Antibody substitutions against a RusA family endodeoxyribonuclease

The site on this Chloroflexota RusA family crossover junction endodeoxyribonuclease posed a mixed chemical problem: its loops and short helices set hydrophobic side chains among both acidic and basic ones, so an antibody Fv had to cover nonpolar surface while accommodating charges of either sign. All structures and outcomes here were computed, and none was tested experimentally.

Target sequence: MRQSHKSSEYRIVIPGKAVSFRSPKSGGYKAMIQEVAKRIFVKPIIGDTVEVRLDYFHLSRRRMDMDNIAKCVLDALNGIAYADDRQVRLQAATAYSLASVVFVEQGVVDLIKPLAQYEEYLFIRIREVRSTI

Starting Fv: VH: EVQLQESGPSLVKPSQTLSLTCSVTGDSPTFKFRSWIRKFPGNKLEYMGYITDDDNTGYHPSLKSRISITRDTSKNQYYLQLNSVTTEDTATYYCASGLTIVWGAGTTVTVSS VL: DIVLTQSPATLSVTPGDSVSLSCRASQSIIIAVHWYQQKSHESPRLLIKYGTFSGSGIPSRFSGSGSGTDFTLSINSVETEDFGMYFCQQLVPLLFTFGGGTKLEIK

Numbering runs sequentially along each chain, without an antibody scheme. Binder residues are marked heavy or light; all others are the target's. Each variant was built on, and compared with, the best design so far, the incumbent.

1. According to the prediction, heavy N56E likely enhanced binding. In CDR-H2, the asparagine had only grazed Ser60. Glutamate packed against and hydrogen-bonded to that serine, accepted a hydrogen bond from the Arg61 backbone and formed a salt bridge with Arg62. A long acidic side chain apparently suited this basic loop, and the variant became the incumbent.

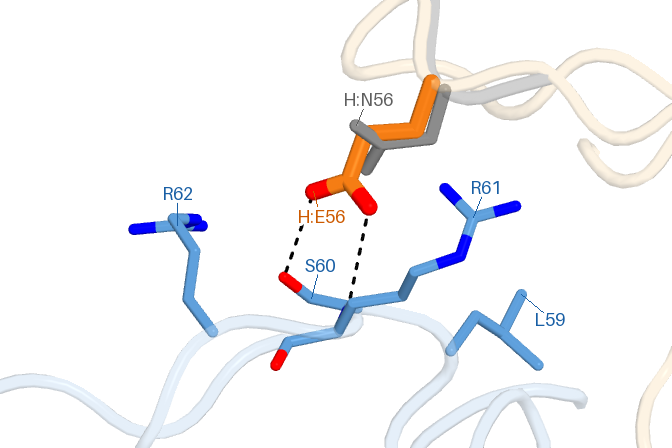
Heavy N56E beside target Ser60, Arg61 and Arg62, with the old side chain gray, the new one orange and target residues blue. Each close-up shows one of several predicted models, with close polar atoms joined by dashes; some don't hold up in repeat predictions, and the text doesn't count them.

2. With heavy D53Y, predicted affinity fell sharply. The CDR-H2 aspartate had paired with Lys17, although it also lay near the like-charged Glu120. The tyrosine variant could not be placed reliably, suggesting that the salt bridge outweighed any repulsion, or that the ring was too bulky.

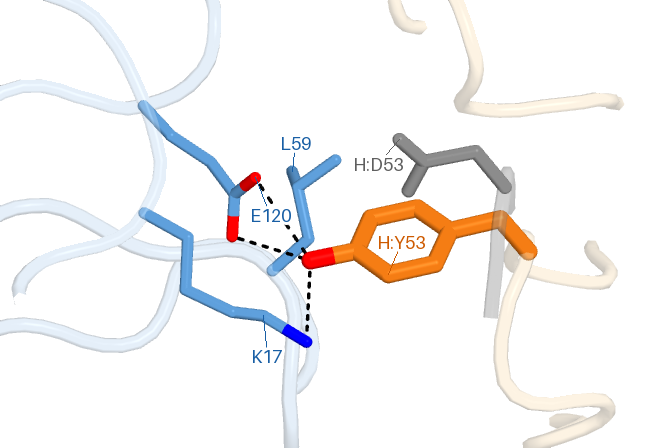
Heavy D53Y with target Lys17, Leu59 and Glu120.

3. Upon light L94G, the modelled complex formed far less readily. This CDR-L3 leucine had rested against Leu59, Leu98 and Ala99, with a main-chain hydrogen bond to Leu98. No dependable pose emerged with glycine, which probably both uncovered the hydrophobic patch and loosened the loop.

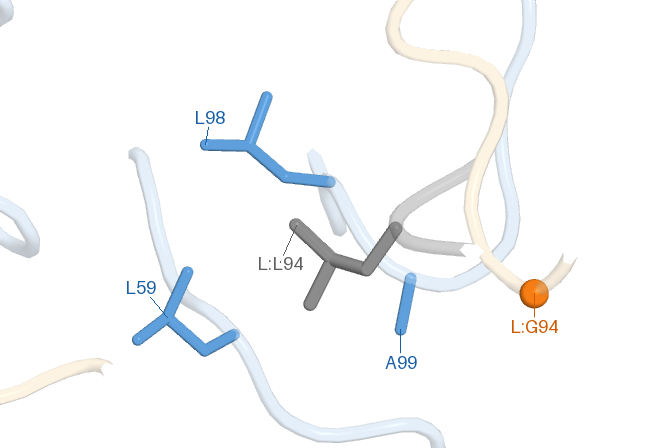
Light L94G with target Leu59, Leu98 and Ala99.

4. Light Y50W left the predicted hold on the target much looser than the incumbent's. The CDR-L2 tyrosine had lain against Leu115 and Ala116 and hydrogen-bonded to the Leu115 backbone. Tryptophan, larger and lacking the hydroxyl, gave no convincing arrangement; aromatic character alone seemed insufficient against this helix.

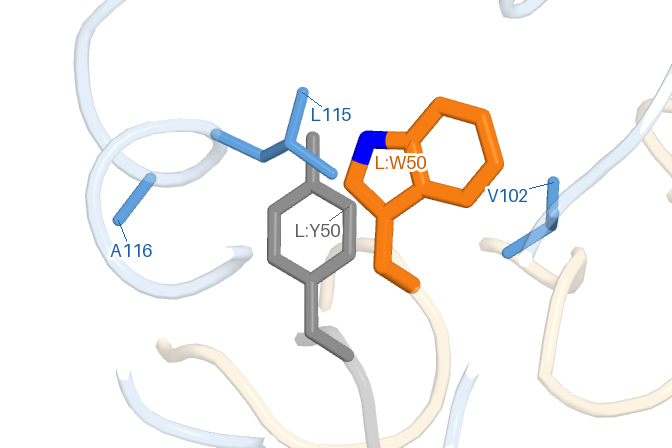
Light Y50W with target Val102, Leu115 and Ala116.

5. The heavy E56D variant showed a loss of predicted affinity. Aspartate kept the Arg62 salt bridge but gave up the contacts with Ser60 and the Arg61 backbone. Since the charge was unchanged, glutamate's extra methylene probably supplied the reach to engage all three residues.

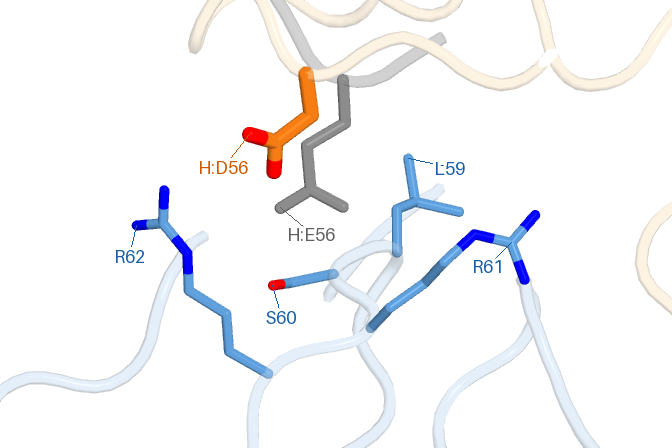
Heavy E56D with target Ser60, Arg61 and Arg62.

6. In this binder, heavy Y50E greatly reduced predicted binding. The CDR-H2 tyrosine's hydrogen bond to Arg61 became a salt bridge, but the pose shifted, and heavy Thr30 and heavy Lys32 lost their hydrogen bonds to the Gln117 backbone and Glu119, respectively. The new charge pair apparently could not compensate for the displaced CDR-H1.

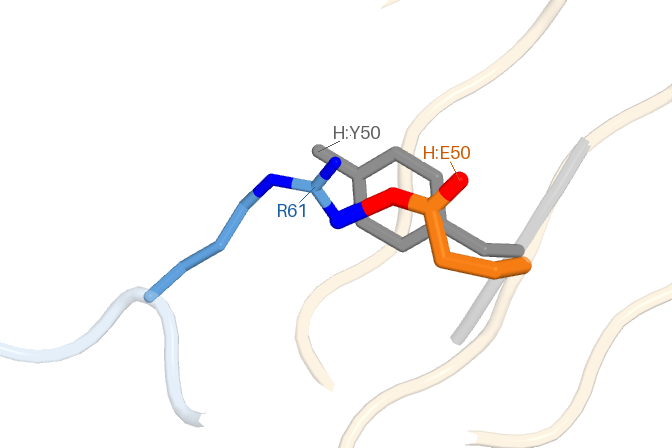
Heavy Y50E with target Arg61.

7. Light I30Q, V92Y and L94G together were predicted to diminish binding severely. The isoleucine had covered Phe103 and Val108, the valine Val101, and the leucine Leu59, Leu98 and Ala99. No credible pose remained. Because light L94G alone had done as much, little could be inferred about the other two substitutions.

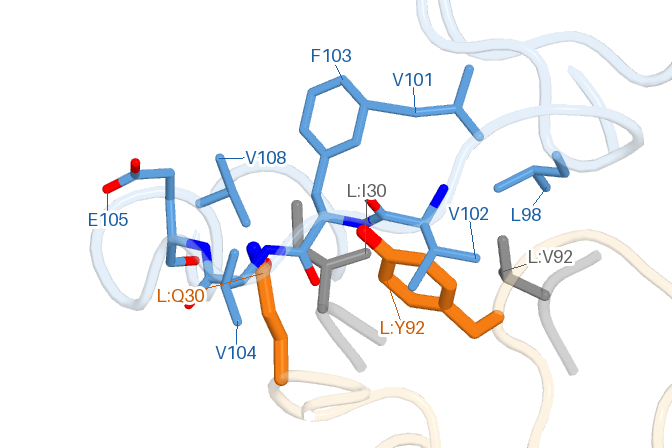
Light I30Q and V92Y with target Val101, Phe103 and Val108.

8. When heavy K32G and F33L were combined with light A32F, computed affinity dropped steeply. Both CDR-H1 residues lost their backbone hydrogen bonds to Glu119, and the leucine merely brushed Leu59, where phenylalanine had packed. Light Phe32, replacing an alanine without steady contacts, only skimmed Val104, Ile112 and Leu115. The pose moved, and no single substitution could be blamed.

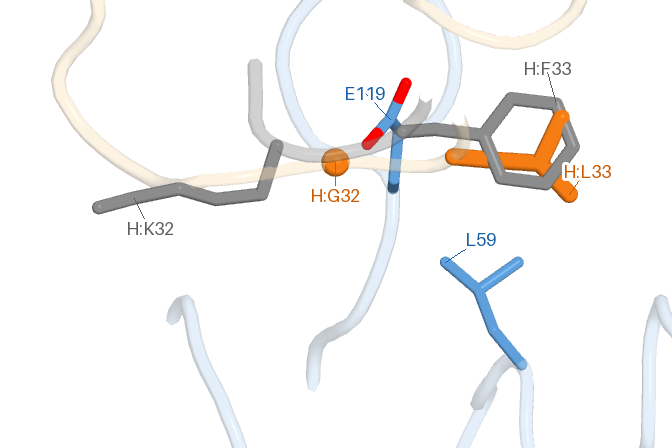
Heavy F33L and K32G with target Leu59 and Glu119.

9. After heavy F31Y, K32L and L99G, the complex was expected to form much less readily. The phenylalanine had leaned on Gln117, the lysine's backbone had bonded to Glu119, and the CDR-H3 leucine had lightly touched Leu59, Leu98 and Glu119. The variant found no settled position. Disturbed loops around Glu119 were a plausible cause, though the three effects were inseparable.

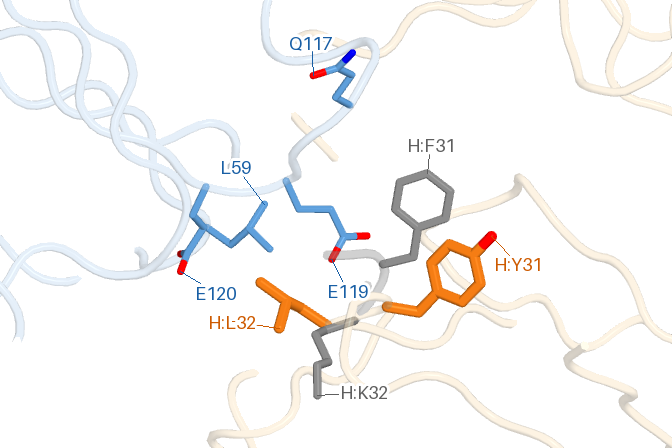
Heavy F31Y and K32L with target Gln117 and Glu119.

10. Heavy F33Y and G98D with light P93L greatly slackened the modelled grip. Heavy Phe33 had packed against Leu59 and Glu119, and both it and heavy Gly98 had made backbone hydrogen bonds to Glu119; the proline had just reached Leu98, Ala99 and Ser100. No trustworthy pose resulted. An aspartate beside Glu119 may have been repelled, but it was not tested alone.

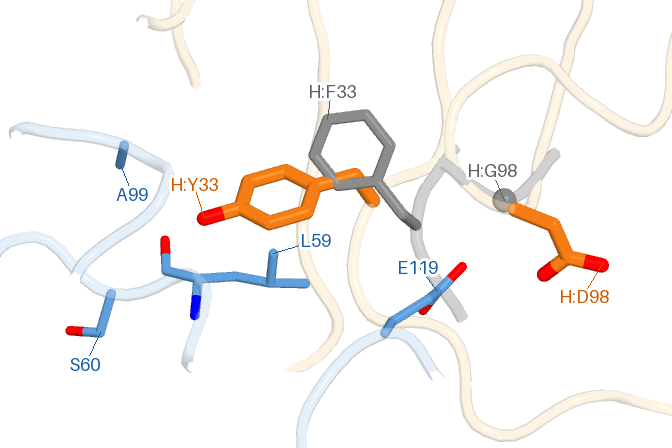
Heavy F33Y and G98D with target Leu59 and Glu119.

11. Heavy F33L with light I30L and G55D brought a gain in predicted affinity. Heavy Leu33 retained the Leu59 packing and the backbone bond to Glu119, so an aromatic ring appeared dispensable there. In CDR-L1, light Leu30 kept Phe103, exchanged Val108 for Glu105 and Val109, and added a main-chain hydrogen bond to Phe103. Light Asp55, like the glycine before it, made no lasting contact. Light Pro93 also settled against Ser100 and Val102. A closer fit along this loop may explain the gain, but no substitution was isolated, and all three passed into the new incumbent.

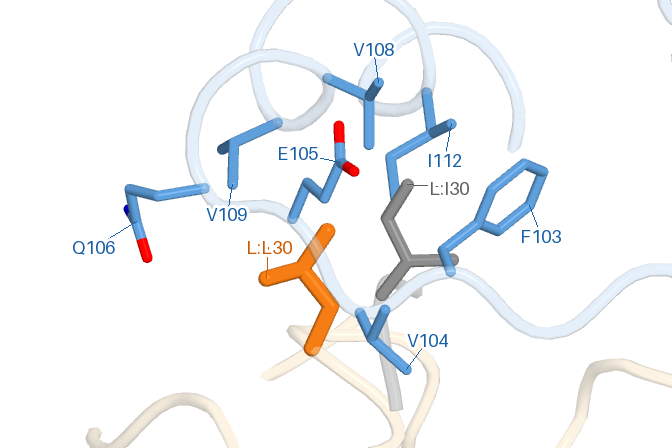
Light I30L with target Phe103, Glu105, Val108 and Val109.

12. Here heavy E56L with light Y50D and F53D strongly reduced computed binding. Heavy Leu56 still packed on Ser60 but could make none of glutamate's polar bonds. In CDR-L2, the tyrosine's packing against Leu115 and Ala116 dwindled to glancing contacts with Lys113 and Ala116, and the phenylalanine's contact with Lys113 vanished. Neither aspartate paired with that lysine, so losses on both chains probably contributed.

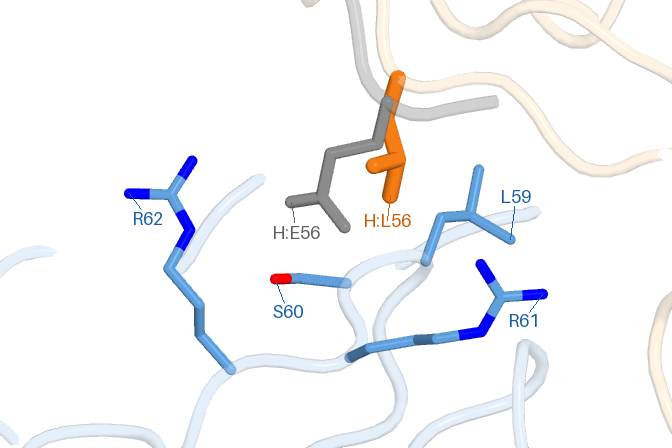
Heavy E56L with target Ser60, Arg61 and Arg62.

13. By the prediction, heavy G98V with light L30R and L94F likely weakened binding drastically. The original residues had each made a backbone hydrogen bond, to Glu119, Phe103 and Leu98 respectively, and both leucines had covered nonpolar side chains. No reliable complex was obtained. Added bulk, or a charge against Phe103 and Val109, could have been responsible.

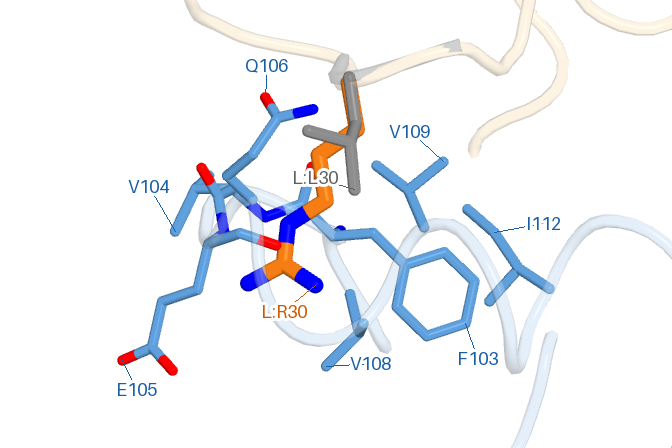
Light L30R with target Phe103, Glu105 and Val109.

14. Through heavy G98R, predicted affinity declined. Arginine might have complemented Glu119, yet it scarcely touched it, and glycine's backbone hydrogen bond was lost. New contacts elsewhere, including a salt bridge from heavy Asp54 to Arg62, did not make up the difference. Together with the aspartate and valine variants, this suggested that CDR-H3 needed glycine's small size or backbone freedom here.

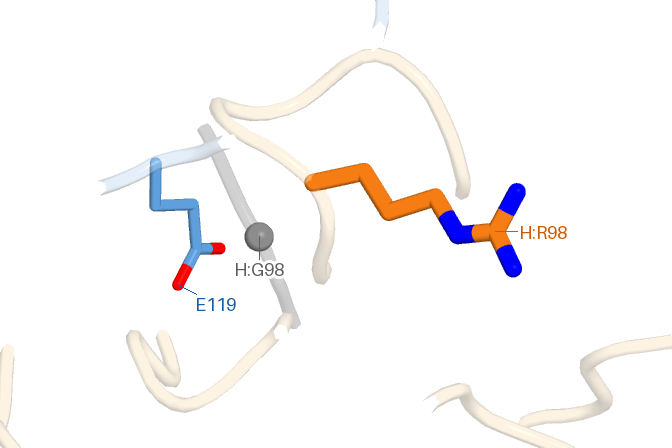
Heavy G98R with target Glu119.

15. Upon heavy L33S with light S28Y and I31M, the modelled complex formed far less readily. Heavy Ser33 kept the backbone bond to Glu119 and added another hydrogen bond, but lost Leu59. In CDR-L1, tyrosine gave up the serine's contact with Val104, and methionine kept Ile112 but not Val109. Light Leu30 also stopped packing on Phe103 and Glu105, and heavy Tyr50 released Arg61. One added hydrogen bond seemingly could not offset these combined losses.

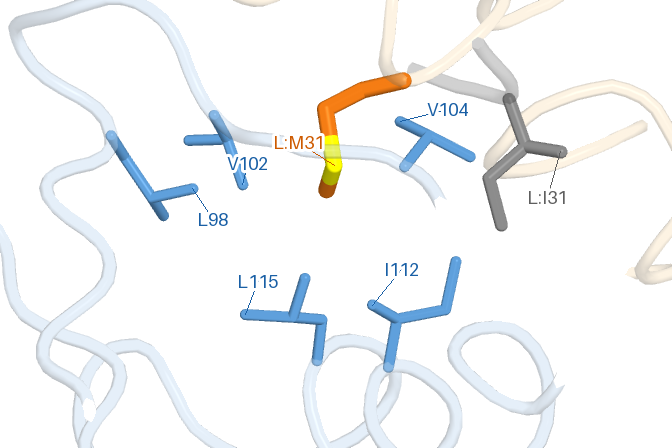
Light I31M with target Val104, Ile112 and Leu115.

The best design overall was variant 11, carrying heavy N56E and F33L with light I30L and G55D. It was predicted to bind far better than the starting Fv, although its interface was modelled with only moderate confidence.

Final Fv: VH: EVQLQESGPSLVKPSQTLSLTCSVTGDSPTFKLRSWIRKFPGNKLEYMGYITDDDETGYHPSLKSRISITRDTSKNQYYLQLNSVTTEDTATYYCASGLTIVWGAGTTVTVSS VL: DIVLTQSPATLSVTPGDSVSLSCRASQSILIAVHWYQQKSHESPRLLIKYGTFSDSGIPSRFSGSGSGTDFTLSINSVETEDFGMYFCQQLVPLLFTFGGGTKLEIK

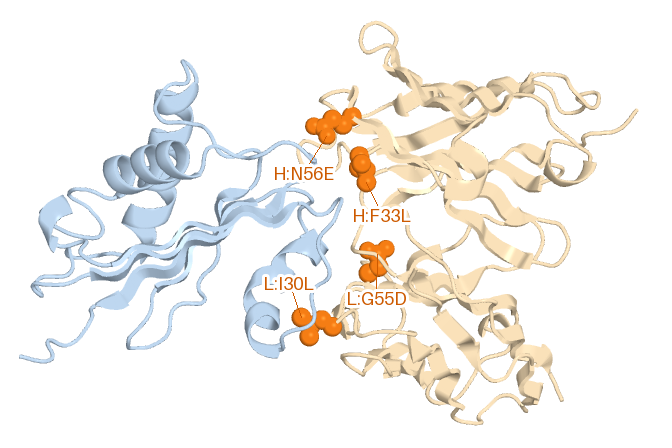
The final complex, with the target pale blue, the binder pale orange and side chains differing from the start as orange spheres.

The predictions favored a division of labor. On the heavy chain, they preferred a long acid at position 56 for Ser60 through Arg62, aspartate at 53 for Lys17, and tyrosine at 50 for Arg61. Glu119 was held by the backbones of heavy Lys32, Leu33 and Gly98, with a hydrophobic side chain at heavy 33 covering Leu59. On the light chain, they favored leucine at 94 against Leu98 and Ala99, and tyrosine at 50 against Leu115 and Ala116. Aliphatic residues at light 30, 31 and 92 covered the surface around Phe103, Val109 and Ile112, though the evidence for these came only from combined substitutions. The predictions argued against shortening heavy Glu56, replacing heavy Gly98, stripping away hydrophobic packing, and adding a charge merely because an opposite one lay nearby.